The target, B-block binding subunit of TFIIIC domain-containing protein: MVVFGVSKGCLKVLKVLSSSRANGTTQKEIIAATGLSVRSVKYALKTLVLRRLIWEIFLMDDLRCKMYLYGGKNGDK

The starting binder, a nanobody (VHH): QVQLVESGGGLVQAGASLRLSCAASGSISSDDIFEMGWYRQAPGKQRELVAAIISLNGNTNYADSVKGRFTISRDRAKNMVYLQMNSLKPEDTAVYYCNFLYDGSGELVESWGQGTQVTVSS

The site combined a helical face bearing target L11, L14 and K15 with a neighbouring patch around R51, L53 and Y70. From the binder's CDR1, F34 bridged target L11, L14 and Y70, while CDR2 lay against target Y70 and the glycine-rich loop after it. CDR3 supplied both hydrophobic and acidic side chains.

Residues are numbered sequentially along each chain, not by an antibody scheme. All structures and outcomes here are computed predictions, plausible but never checked by experiment.

Round 1 made S55→H in CDR2 and was predicted to leave binding about unchanged. Serine only grazed target Y70, and so did histidine, so the larger ring apparently added nothing useful. The starting design was retained.

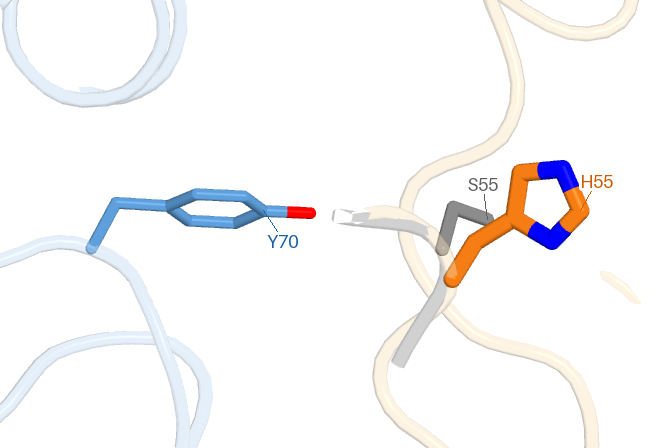
Binder S55→H beside target Y70, with the old side chain in gray, the new one in orange and the target's residues in blue. Each close-up shows one of several predicted models, with close polar atoms joined by dashes; a bond that most other predictions lack is treated as absent in the text.

Round 2, S55→D + L56→V + L101→I + E110→D, gave a predicted loss. Binder L56 had rested on target R21 and Y70, binder L101 on target L53, and binder E110 had formed a salt bridge with target R51. Aspartate keeps glutamate's charge but has less reach, and valine and isoleucine branch closer to the backbone than leucine. Such changes could spoil a fit, but the variant had no reliable placement from which to judge.

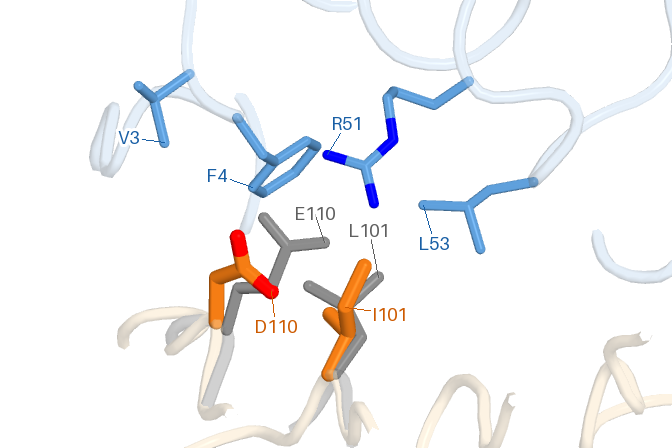
Binder E110→D and L101→I, overlaid on the earlier pose near target F4, R51 and L53.

In round 3, I33→L + N57→L + G106→L + E110→Y was predicted to weaken binding. Leucine could not supply the hydrogen bond from binder N57 to the backbone of target G71, and tyrosine lacked the charge to pair with target R51. Binder I33 and G106 had been peripheral, making the polar losses the likelier explanation, though the new binding mode was uncertain.

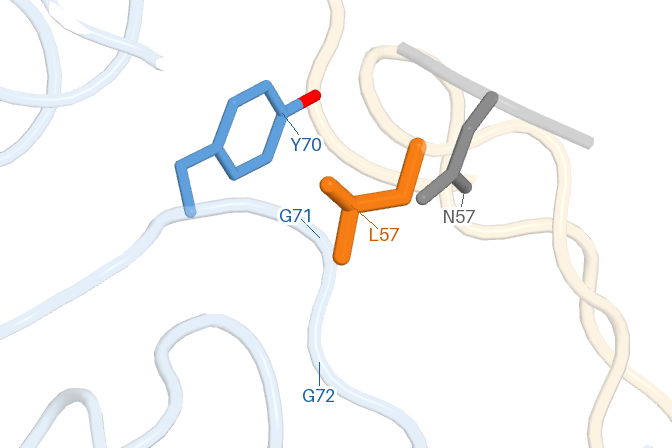
Binder N57→L, superimposed on the earlier pose beside target Y70, G71 and G72.

Round 4 tried F34→L + N61→H, with little predicted effect on binding. Binder F34 had packed against target L11, L14 and Y70 and made a backbone hydrogen bond to that tyrosine, whereas leucine kept only the L14 contact. At binder position 61, a faint contact with target R52 disappeared. The pose shifted, and the contacts do not explain why these losses were tolerated. Neither substitution was kept.

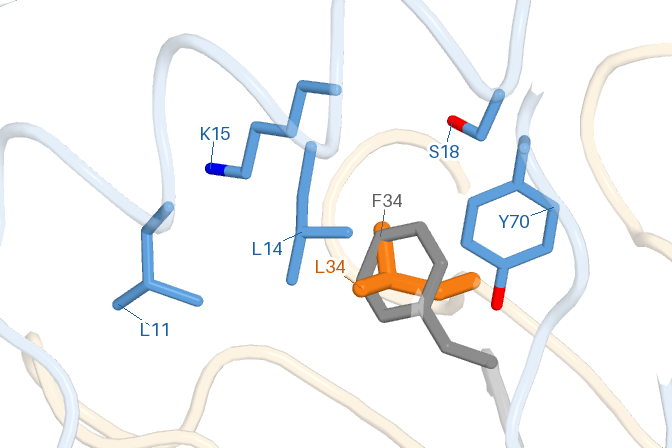
Binder F34→L among target L11, L14, K15, S18 and Y70.

The variant of round 5, F34→Y + D103→Y, was expected to be a weaker binder. Binder D103 had lain against target L11 and formed a salt bridge with target K15, which neutral tyrosine cannot do. The other substitution added a hydroxyl to a ring in largely hydrophobic surroundings. Either might have been costly, and no dependable complex emerged.

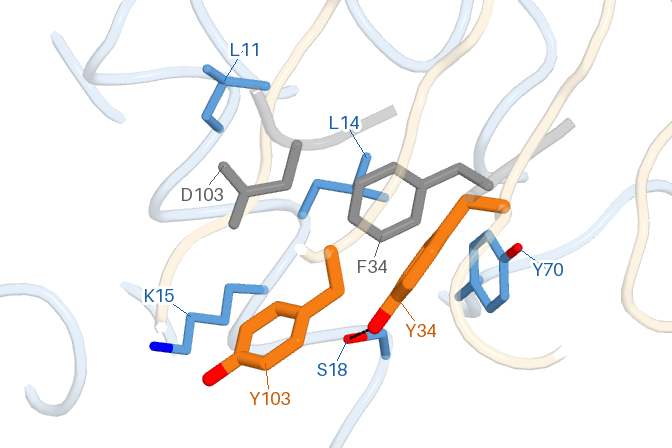
Binder F34→Y and D103→Y with target L11, L14, K15 and Y70.

Round 6 introduced F34→R + T60→N and was predicted to impair binding. Binder T60 had only brushed target K73, D76 and K77, so suspicion fell on the arginine, which put a positive charge where phenylalanine had met the target's leucines, near the likewise positive K15. Without a trustworthy pose, this remained an inference.

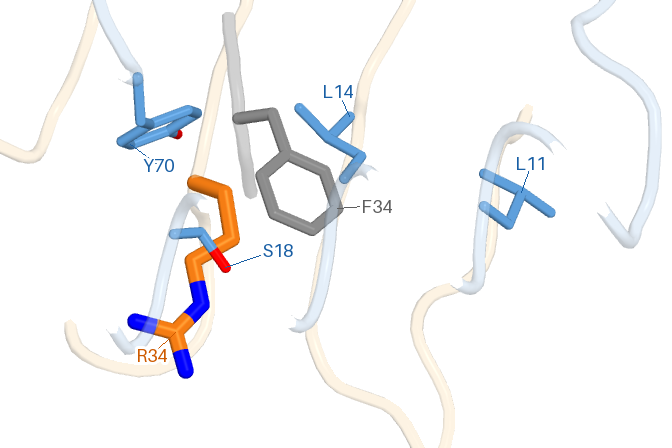
Binder F34→R with target L11, L14, S18 and Y70.

For round 7, I54→D + L108→F, the result was a predicted loss. Binder I54 had packed against target L53 and Y70, a poor setting for a carboxylate that prefers water. Binder L108 had fitted against target L11 and L14, where a rigid ring may have been too bulky. The variant could not be placed reliably, and the starting design remained the best design so far.

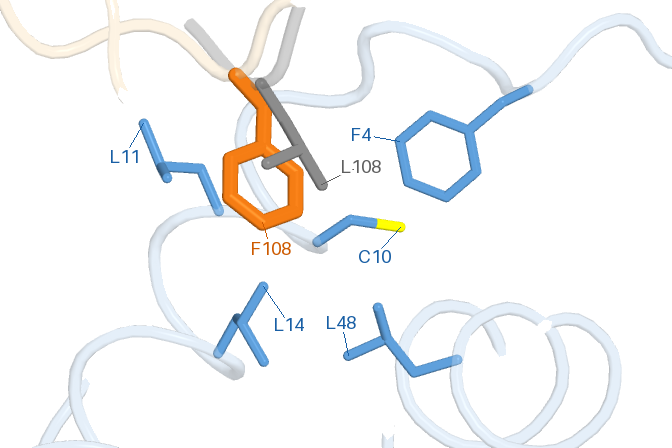
Binder L108→F, laid onto the earlier pose near target F4, C10, L11, L14 and L48.

Round 8, I54→Y + T60→Y, was predicted to strengthen binding greatly. Where isoleucine had offered only nonpolar contact, binder Y54 hydrogen-bonded to the backbone of target R52 and lay across target Y70, G71 and G72. Glycines leave the backbone exposed, which suits a flat ring. Binder Y60 packed against target K77, which threonine had hardly reached.

Elsewhere, binder S55 and L56 gained backbone hydrogen bonds to target Y70, and binder F34 reached target S18, suggesting a closer fit overall. The two substitutions shared the credit and were carried forward.

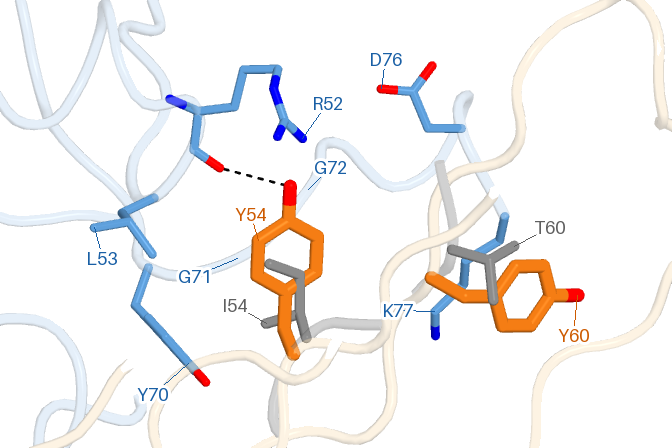
Binder I54→Y and T60→Y with target R52, L53, Y70, G71, G72 and K77.

Round 9 applied F34→Y + N59→S + Y60→L + L108→P to this new design, for a large predicted loss. Binder N59 had hydrogen-bonded to target K77 and the backbone of G72, and binder Y60 had leaned on the same lysine. Binder F34 and L108 had both covered target L11 and L14. Disturbing both sides of the site at once may have been too much, and no credible pose remained.

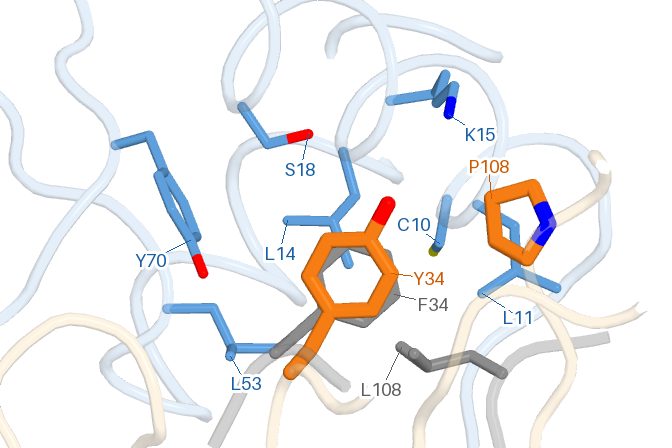
Binder F34→Y and L108→P with target L11, L14, K15, S18 and Y70.

In round 10, F34→L + N59→D + D103→L + E110→G was predicted to diminish binding sharply. It removed the acidic partners of target K15 and R51, the amide that donated a hydrogen bond to target G72, and the ring spanning target L11 and Y70. Since F34→L had been tolerated in round 4, the polar changes seemed more suspect, although the variant's placement was unresolved.

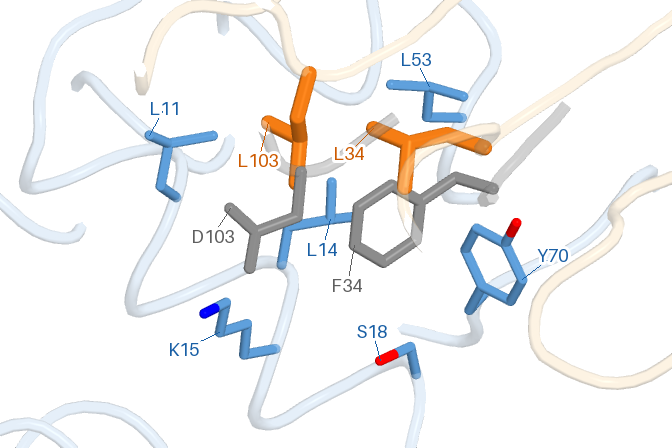
Binder F34→L and D103→L with target L11, L14, K15, S18 and Y70.

Round 11 tested L108→P alone, and predicted binding stayed about level. The pose shifted, with proline leaving target L14 and meeting target V6, S7, K8 and L11. Binder E107 gained a salt bridge with target K8, while binder L49 and L101 reached target R52 and V6, respectively, perhaps in compensation. Proline by itself therefore did not account for round 9. It was not adopted.

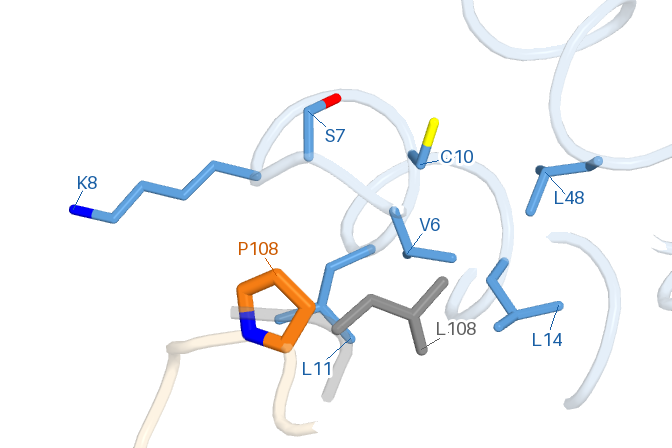
Binder L108→P with target V6, S7, K8, L11 and L14.

With Y54→H, round 12 produced a design expected to be a weaker binder. Histidine still touched target Y70 and G71 but lost G72 and the hydrogen bond to the R52 backbone. Binder F34 also left target S18, although binder L49 gained contact with target R52. This isolated change suggested that tyrosine's length and hydroxyl mattered beyond simply having a ring.

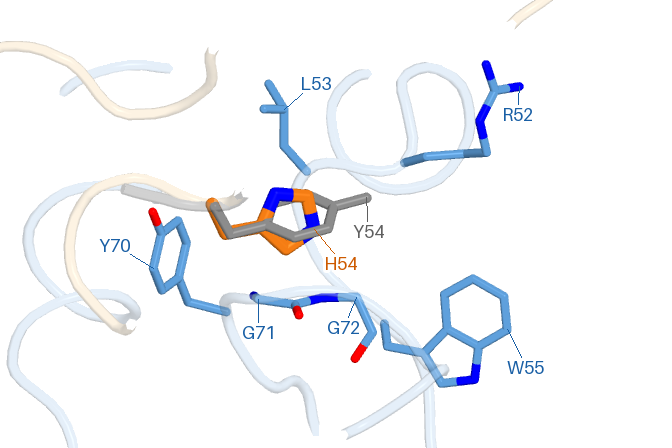
Binder Y54→H with target R52, L53, Y70, G71 and G72.

Round 13, E35→P + N99→K + E107→D + V109→I, was predicted to impair binding severely. Binder E35 had paired with target R51 and packed against L53. Proline removed that charge and may have distorted the backbone, while lysine at binder position 99 brought a like charge near the same arginine. Binder E107 had contacted target K8, and binder V109 had scarcely met target V2. No convincing complex was available to separate these effects.

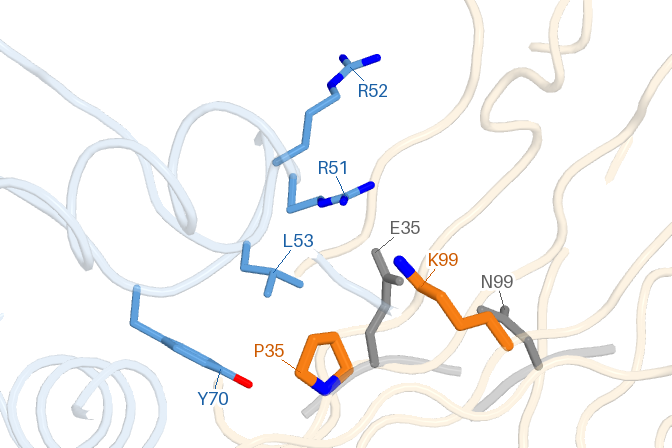
Binder E35→P and N99→K with target R51, R52, L53 and Y70.

Round 14 made N59→T, a predicted gain. Threonine gave up asparagine's contacts with target K77 but kept the hydrogen bond to the backbone of target G72 and packed against G72 and N74. Binder Y60 now paired backbone to backbone with target N74, and binder Y54 reached target L53, though binder E107 came away from target K8. The short, branched side chain probably let CDR2 settle closer along the target loop. This became the best design so far.

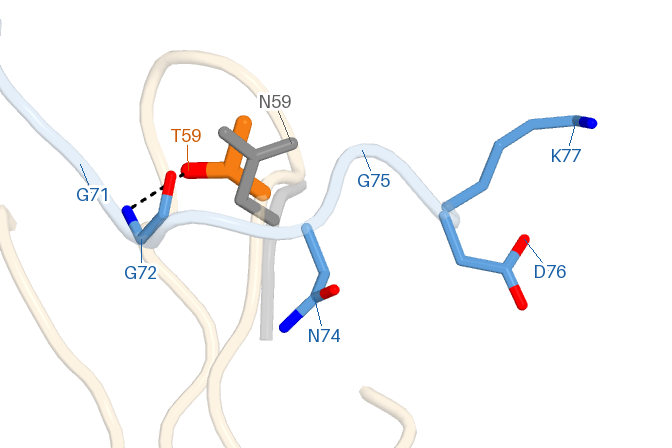
Binder N59→T with target G71, G72, N74 and K77.

In round 15, Y60→R + L101→Y was predicted to make no real difference to binding. Arginine exchanged contacts with target N74 and G75 for a backbone pairing with D76, while binder Y101 kept target R51 and L53 but lost F4. Binder F34 and E110 gained contacts as binder T59 and N61 lost some. The trades appeared to cancel, and the pair was set aside.

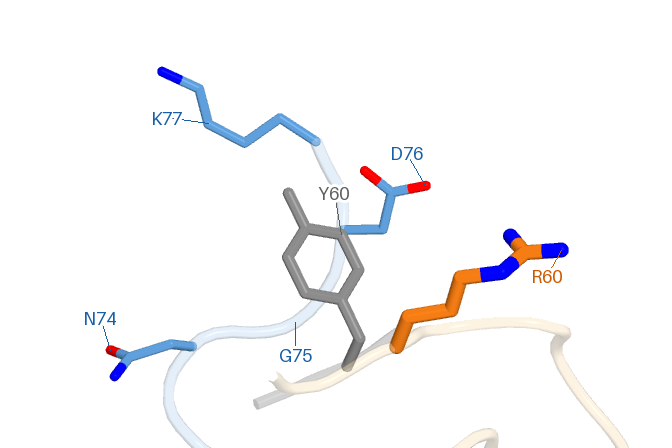
Binder Y60→R with target N74, G75, D76 and K77.

Round 16, N57→Q + G106→Q, was predicted to weaken binding. Binder Q57 preserved asparagine's hydrogen bond and packing with target Y70, and binder position 106 stayed marginal. However, binder Y54 lost target L53, and binder T59 lost its hold on target G72. The longer side chain at 57 may have nudged CDR2 out of place, though it was not tested alone.

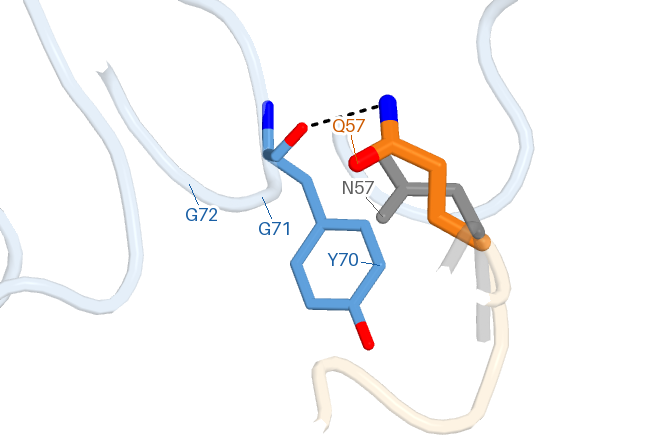
Binder N57→Q with target Y70, G71 and G72.

Round 17 combined S55→H + L56→M + L101→A + E107→L and was predicted to improve binding. Binder H55 and M56 kept their backbone hydrogen bonds to target Y70, and the flexible methionine also reached target S18. Binder L107 packed against target V3 and K8, whose long hydrocarbon stem can suit leucine, and binder F34 gained target K15. Alanine gave up most of binder L101's packing against target F4, R51 and L53. The new contacts presumably outweighed that loss, but no single substitution could be credited, and all were kept.

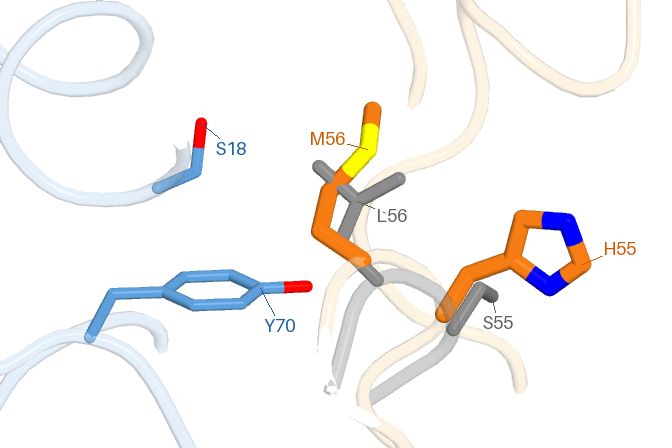
Binder L56→M and S55→H with target S18 and Y70.

The overall best design carried I54→Y + S55→H + L56→M + N59→T + T60→Y + L101→A + E107→L and was expected to be a far stronger binder than the starting design, with a confidently modelled interface.

Its sequence: QVQLVESGGGLVQAGASLRLSCAASGSISSDDIFEMGWYRQAPGKQRELVAAIYHMNGTYNYADSVKGRFTISRDRAKNMVYLQMNSLKPEDTAVYYCNFAYDGSGLLVESWGQGTQVTVSS

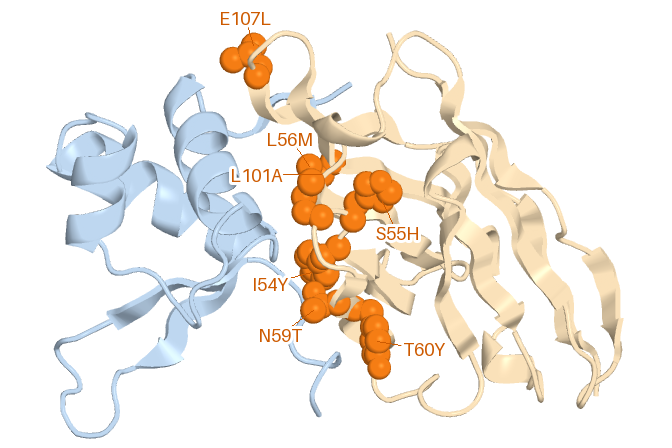
The final complex, with the target in pale blue, the binder in pale orange and the side chains that differ from the start as orange spheres.

Taken together, the predictions favored a CDR2 fitted closely along target Y70 to G75. That meant tyrosine at binder position 54 for packing and a hydrogen bond, compact polar residues at 57 and 59 (asparagine and threonine), and backbone hydrogen bonds from 55, 56 and 60. On the target's helical face they favored hydrophobic cover from binder F34 and L108, with binder L107 to E110 running along the target's N-terminal residues. They also favored acidic partners for the target's positive charges: binder D103 for K15, and binder E35 and E110 for R51. Binder positions 55, 60 and 101 were more permissive.

The predictions argued against histidine at binder position 54. On the less direct evidence of combined substitutions, they also disfavored removing those acids, placing a charge at 34 or 54, lengthening residue 57, or setting a lysine beside target R51.